User: The target is an Hpt domain-containing protein from Deferribacterales.

Target sequence: METVFIKVDKALLPYAQGYIEHVRKVCSDIVFLASNGGFEDIALLAHRMKGEGGAYGLDEVSAAGREIMNLTEAGDTEGLKSRALSLSLYLDRVKVI

Starting minibinder sequence: MLEKEEARKLVEEVGKDFPDYLESDVDFVFETLEKFSKVDDKEEFKKAAKVLFKNIIERRKKQ

Predicted starting complex, target first:
């Protein structure tokens, strides 16, 4: 499995790994919520992910947030699970530099 | 470790250097850093805040 090296601003390095761990938990929460009809909670999590991911320069996280917001609006339960899992797998490969 | 009120004031001070900042940007930057802050160096915290302000303002302009 290939490592993805993501360059973040040096000033953000002390915070970025903690943020990535937080996003992994959010992905797990989204899978659970999608299976249990928690669409309003998913929308809130995705909106925060879109903004926070962008601020950290983690463009894949921000893009995932936007996509999950769209899937939530569509009521696409399987799409939500798939997107959250794909983001989690992506984050398993990320090393911030 | 910075106290929450001190950290928020530092974010407010940093934000004033950005002509397009919004008050909601201050709240966002503070909350984004506060979650994971173990930093007890004011200058390190301010550097992180500056980068977050730059990034959110720059992204807003892309729209």
């Amino acid at each position: 499995m290939e490592t993805v090296f993501i360059k973040v601003d040096k000033a953000l390095l002390p915070y970025a790994q903690g943020y990535i761990e937080h996003v992994r938990k959010v992905c797990s929460d989204i899978v659970f919520l999608a299976s249990n009809g928690g669409f309003e909670d998913i929308a809130l999590l995705a909106h925060r992910m879109k903004g926070e991911g962008g601020a950290y320069g983690l463009d894949e996280v921000s893009a995932a947030g936007r996509e999950i917001m769209n899937l939530t609006e569509a009521g696409d339960t399987e799409g939500l699970k798939s997107r959250a899992l794909s983001l989690s797998l992506y984050l398993d490969r990320v090393k911030v530099i | 470790m910075l106290e929450k009120e001190e950290a928020r004031k530092l974010v407010e001070e940093v934000g004033k250097d950005f002509p397009d900042y919004l008050e909601s940007d201050v709240d966002f930057v503070f909350e984004t850093l506060e979650k994971f802050s173990k930093v007890d160096d004011k200058e390190e915290f301010k550097k992180a805040a500056k980068v977050l302000f730059k990034n959110i303002i720059e992204r807003r302009k892309k729209q």

Expert: All structures and binding effects discussed here are computed predictions, not experimental measurements.

User: In the first trial, is the binder's p.Leu52Met variant predicted to bind the target more strongly?

Expert: Yes, p.Leu52Met is predicted to bind more strongly than the starting design, and it is carried forward. In the binder's third helix, Leu52 rests against the target's Leu12 and Ala55. Methionine keeps Ala55 and trades Leu12 for target Tyr56. Nearby, binder Thr32 gains contact with target Glu52, and binder Phe36 with target Tyr56. The flexible, unbranched side chain probably reaches the tyrosine while letting its neighbours settle around it.

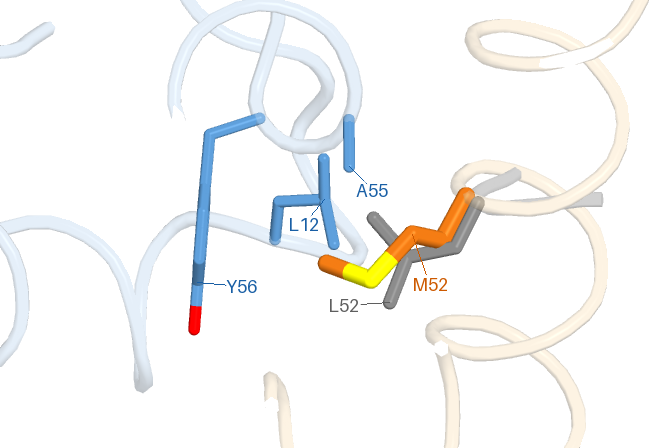
Close-up of p.Leu52Met, with the old side chain in gray, the new one in orange, and target Leu12, Ala55 and Tyr56 in blue. In every panel, a dashed line is a polar contact in that particular model; only those that persist from model to model count as bonds in the text.

User: Is p.Lys47Arg worse at binding than the best design so far?

Expert: No, p.Lys47Arg is predicted to be equivalent, so lysine stays. Either side chain at this third-helix position only grazes target Ala11, which may be why exchanging one positive residue for another matters little. A new contact between binder Glu44 and target Pro14 brings no evident benefit.

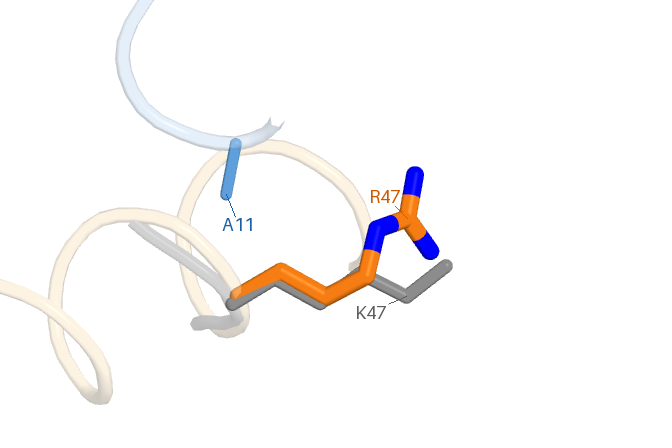
Close-up of p.Lys47Arg with target Ala11.

User: Rank p.Ser37Gly against the best design so far: which binds more strongly?

Expert: The p.Ser37Gly variant is predicted to be stronger, making p.Leu52Met + p.Ser37Gly the best design so far. Serine, in the loop after the binder's second helix, lies against target Tyr15. Glycine only brushes target Pro14 and Tyr15, and binder Val39 loses its contact with that tyrosine. These contacts do not explain the gain, though glycine may let the loop turn with less strain.

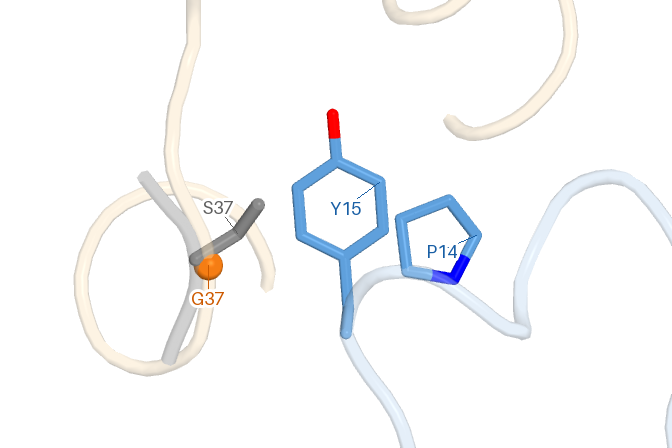
Close-up of p.Ser37Gly with target Pro14 and Tyr15.

User: Does p.Ile56Phe raise, lower or preserve binding?

Expert: It lowers predicted binding, so isoleucine stays. Ile56, in the binder's third helix, touches target Ala55, whereas phenylalanine finds no lasting contact with the target. Binder Phe36 also loses touch with target Tyr56. The ring may be too bulky to occupy the space that isoleucine uses.

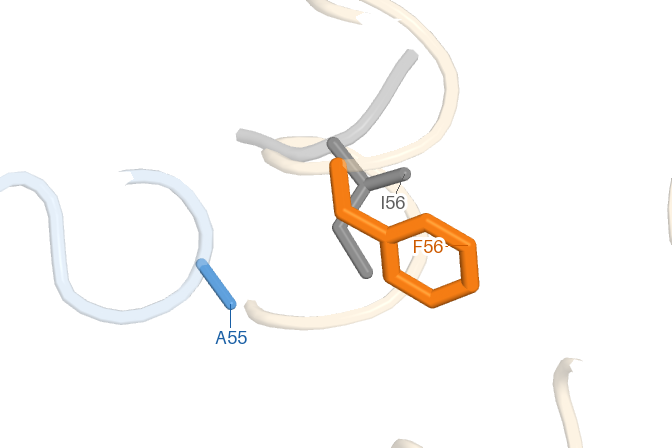
Close-up of p.Ile56Phe with target Ala55.

User: Real talk, is p.Lys35Arg bad news for binding?

Expert: No, good news: predicted binding rises, and the best design so far becomes p.Leu52Met + p.Ser37Gly + p.Lys35Arg. Both lysine and arginine at this second-helix position form a salt bridge with target Glu52, so the contacts alone do not account for the difference. Arginine's broad, flat charged group may meet the carboxylate with better geometry.

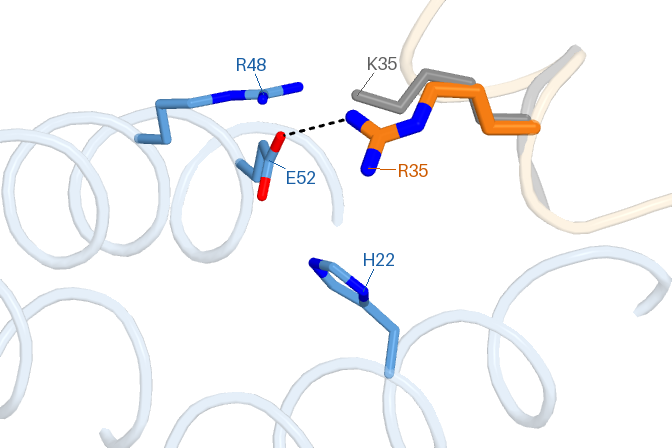
Close-up of p.Lys35Arg with target His22, Arg48 and Glu52.

User: Does p.Phe36His make this binder stickier to the target?

Expert: No, p.Phe36His is predicted to be less sticky, and it is dropped. Phe36, in the binder's second helix, sits against target Gly18, Tyr19 and His22. Histidine keeps those partners, and new contacts even appear, from binder Glu44, Phe45 and Met52 to target Pro14, Tyr15 and Leu12 respectively. The likelier cause is therefore chemical: a smaller, more polar ring pays more to leave water and may suit this patch less well.

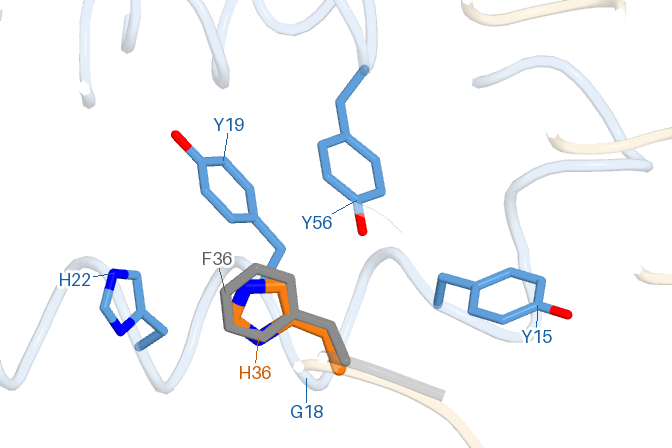
Close-up of p.Phe36His with target Tyr15, Gly18, Tyr19, His22 and Tyr56.

User: Is the p.Arg8Tyr variant predicted to bind more strongly?

Expert: No, its predicted binding is comparable to that of the best design so far, which keeps arginine. Position 8 lies in the binder's first helix, where neither residue engages the target consistently, so the aromatic ring apparently has nothing to offer the interface.

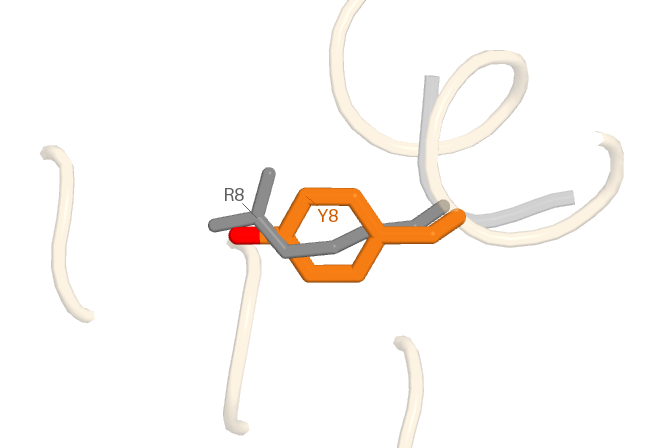
Close-up of p.Arg8Tyr, with no target residue near enough to be drawn.

User: Is p.Ile56Val worse at binding than the best design so far?

Expert: No, p.Ile56Val is modelled as equivalent, and isoleucine remains. Valine preserves the contact with target Ala55, while binder Phe45 picks up target Tyr15. Taken with the phenylalanine trial, this suggests that binder position 56 accepts a compact, branched hydrophobic side chain more readily than a large ring.

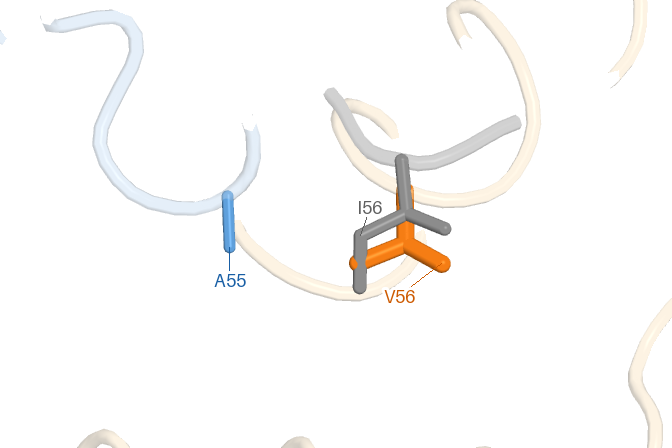
Close-up of p.Ile56Val with target Ala55.

User: Which binds more strongly, p.Thr32Gln or the best design so far?

Expert: The best design so far is predicted to bind more strongly, so p.Thr32Gln is set aside. Thr32, in the binder's second helix, nestles against target Glu52 and Tyr56, and its backbone forms a hydrogen bond with that tyrosine. Glutamine touches and hydrogen-bonds to both residues, but the backbone bond is gone. Binder Arg35 gains a hydrogen bond to target His22, while binder Met52 exchanges target Ala55 for Leu12. The longer side chain may disturb a close fit that the new hydrogen bonds cannot make up for.

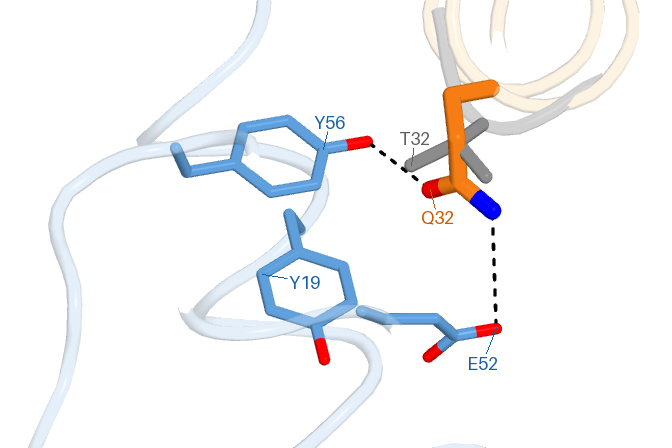
Close-up of p.Thr32Gln with target Tyr19, Glu52 and Tyr56.

User: Indicate whether p.Phe28Arg raises, lowers or preserves binding.

Expert: It lowers computed binding, and phenylalanine is retained. From the binder's second helix, Phe28 spreads over target Gly51, Glu52 and Ala55, while arginine holds only Gly51. Hydrogen bonds disappear between the binder's Thr32 backbone and target Tyr56, and between binder Arg59 and the target's Gly54 backbone. New contacts from binder Arg35 to target His22 and binder Met52 to target Leu12 do not compensate. Glycine and alanine leave a shallow surface on the target helix, which a flat ring probably covers better than a charged chain.

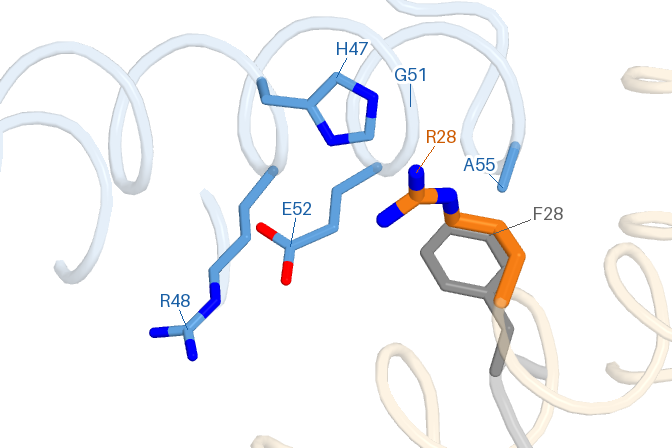
Close-up of p.Phe28Arg with target His47, Arg48, Gly51, Glu52 and Ala55.

User: Is p.Glu44Ala bad news for binding?

Expert: No, the prediction for p.Glu44Ala is neutral, and the best design so far is unchanged. In this design, neither glutamate nor alanine at this third-helix position maintains contact with the target, so the negative charge seems dispensable for binding.

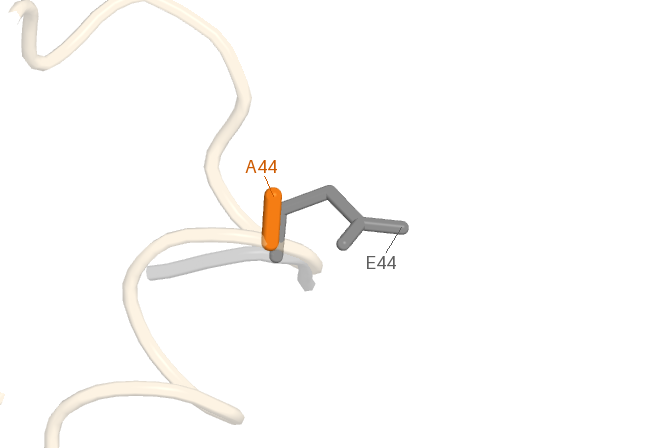
Close-up of p.Glu44Ala, with no target residue near enough to be drawn.

User: Does p.Ala48Leu make the binder stickier?

Expert: No, p.Ala48Leu is predicted to be far less sticky, so alanine stays. Ala48, in the binder's third helix, fits against target Tyr15. Leucine also reaches target Ala11 and Leu12, but the wider interface shifts. Binder Phe28 leaves target Glu52 and Ala55 and meets His47, and the binder's Thr32 backbone loses its hydrogen bond to target Tyr56. Although binder Met52 gains target Leu12 and binder Arg59 bonds to the target's Gly57 backbone, the added bulk seems to act as a wedge at a tight spot.

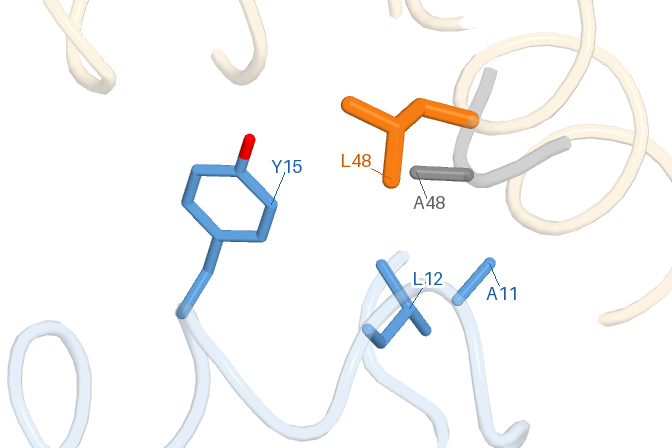
Close-up of p.Ala48Leu with target Ala11, Leu12 and Tyr15.

User: Is the p.Leu33Val variant expected to bind more strongly?

Expert: No, it is expected to bind far more weakly, and it is not kept. Both residues at this second-helix position touch target Tyr15, and the only other change is that binder Met52 meets target Leu12, so the contacts leave such a large loss unexplained. Valine is shorter and less favourable in a helix, and it may support both the tyrosine contact and the binder's fold less well.

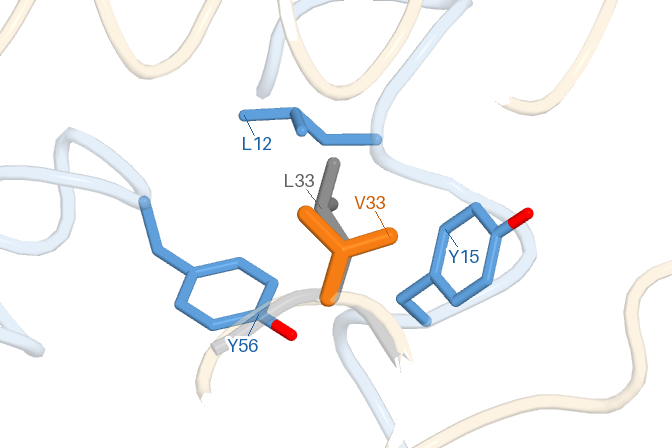
Close-up of p.Leu33Val with target Leu12, Tyr15 and Tyr56.

User: Is p.Glu34Ile worse at binding than the best design so far?

Expert: No, p.Glu34Ile is computed to be equivalent, and glutamate stays. Although its neighbours in the binder's second helix engage the target, neither residue at position 34 does so persistently. Successive side chains point in different directions around a helix, which probably explains the tolerance.

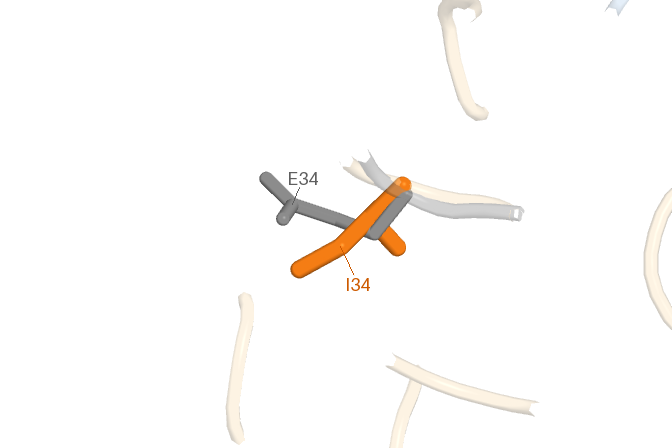
Close-up of p.Glu34Ile, with no target residue near enough to be drawn.

User: Rank p.Phe36Leu against the best design so far: which binds more strongly?

Expert: The best design so far is predicted to bind far more strongly, so p.Phe36Leu is dropped. Where phenylalanine spans target Gly18, Tyr19 and His22, leucine reaches only Tyr19. Binder Phe28 loses target Ala55, and the hydrogen bond from the binder's Thr32 backbone to target Tyr56 breaks. Binder Val39 and Met52 gain target Tyr15 and Leu12 respectively, without rescuing it. Since histidine costs less than leucine, a flat aromatic shape seems to matter most here, with a nonpolar ring preferred.

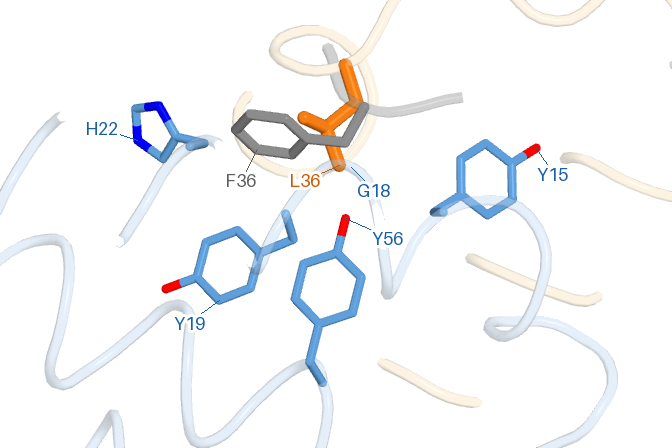
Close-up of p.Phe36Leu with target Tyr15, Gly18, Tyr19, His22 and Tyr56.

User: Does p.Met52Phe raise, lower or preserve binding?

Expert: It lowers predicted binding greatly, so methionine stays. Phenylalanine keeps methionine's contacts with target Ala55 and Tyr56 and adds Leu12, while binder Val39 regains target Tyr15. However, binder Thr32 comes away from target Glu52 and Tyr56 and loses its backbone hydrogen bond. A plausible reading is that leucine falls short of target Tyr56, phenylalanine reaches it but crowds out the threonine, and methionine reaches it while leaving room.

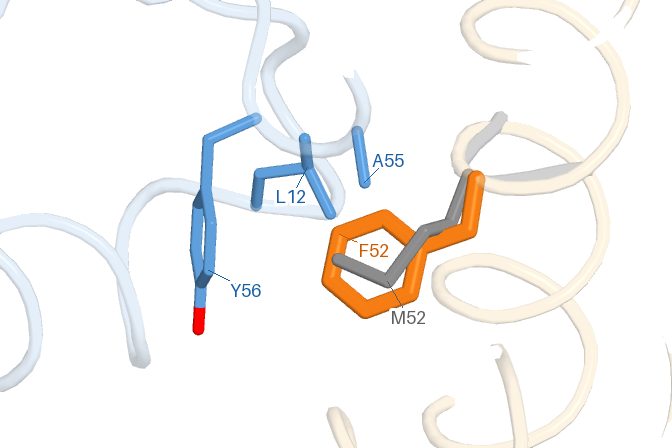
Close-up of p.Met52Phe with target Leu12, Ala55 and Tyr56.

User: Which design is best overall?

Expert: The design carrying p.Lys35Arg + p.Ser37Gly + p.Leu52Met is best. It is predicted to bind far better than the starting design, and its interface is modelled with confidence.

Final sequence: MLEKEEARKLVEEVGKDFPDYLESDVDFVFETLERFGKVDDKEEFKKAAKVMFKNIIERRKKQ

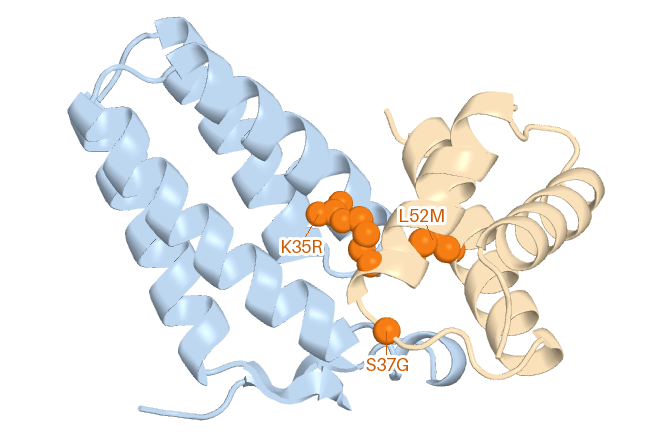
The whole final complex, with the target in pale blue, the binder in pale orange and the side chains that differ from the start as orange spheres.

User: What does this target want from a binder?

Expert: The predictions favour a close, largely nonpolar fit from the binder's second and third helices. They prefer phenylalanine at binder position 28, over target Gly51, Glu52 and Ala55, and at binder position 36, over target Gly18, Tyr19 and His22. Target Tyr15 is best served by the binder's Leu33 and small Ala48, with glycine at loop position 37 and a hydrogen bond from the binder's Lys38 backbone. Target Tyr56 suits the binder's compact Thr32 and flexible Met52, while isoleucine or valine at binder position 56 covers target Ala55.

Among the polar contacts, arginine is favoured over lysine at binder position 35 for the salt bridge with target Glu52. Binder Arg59 pairs with target Asp59 and bonds to the target's Gly54 backbone, and binder Asn55 bonds to the target's Ala55 backbone. Those two binder positions are untested, as is Val51, which rests on target Asp9 and Leu12.

The predictions argue against added bulk at binder positions 32, 48, 52 and 56, arginine at 28, valine at 33, and histidine or leucine at 36. The substitutions tried at binder positions 8, 34, 44 and 47 make little difference. Extra contacts alone do not improve predicted binding, especially when they come at the expense of the hydrogen bond between the binder's Thr32 backbone and target Tyr56.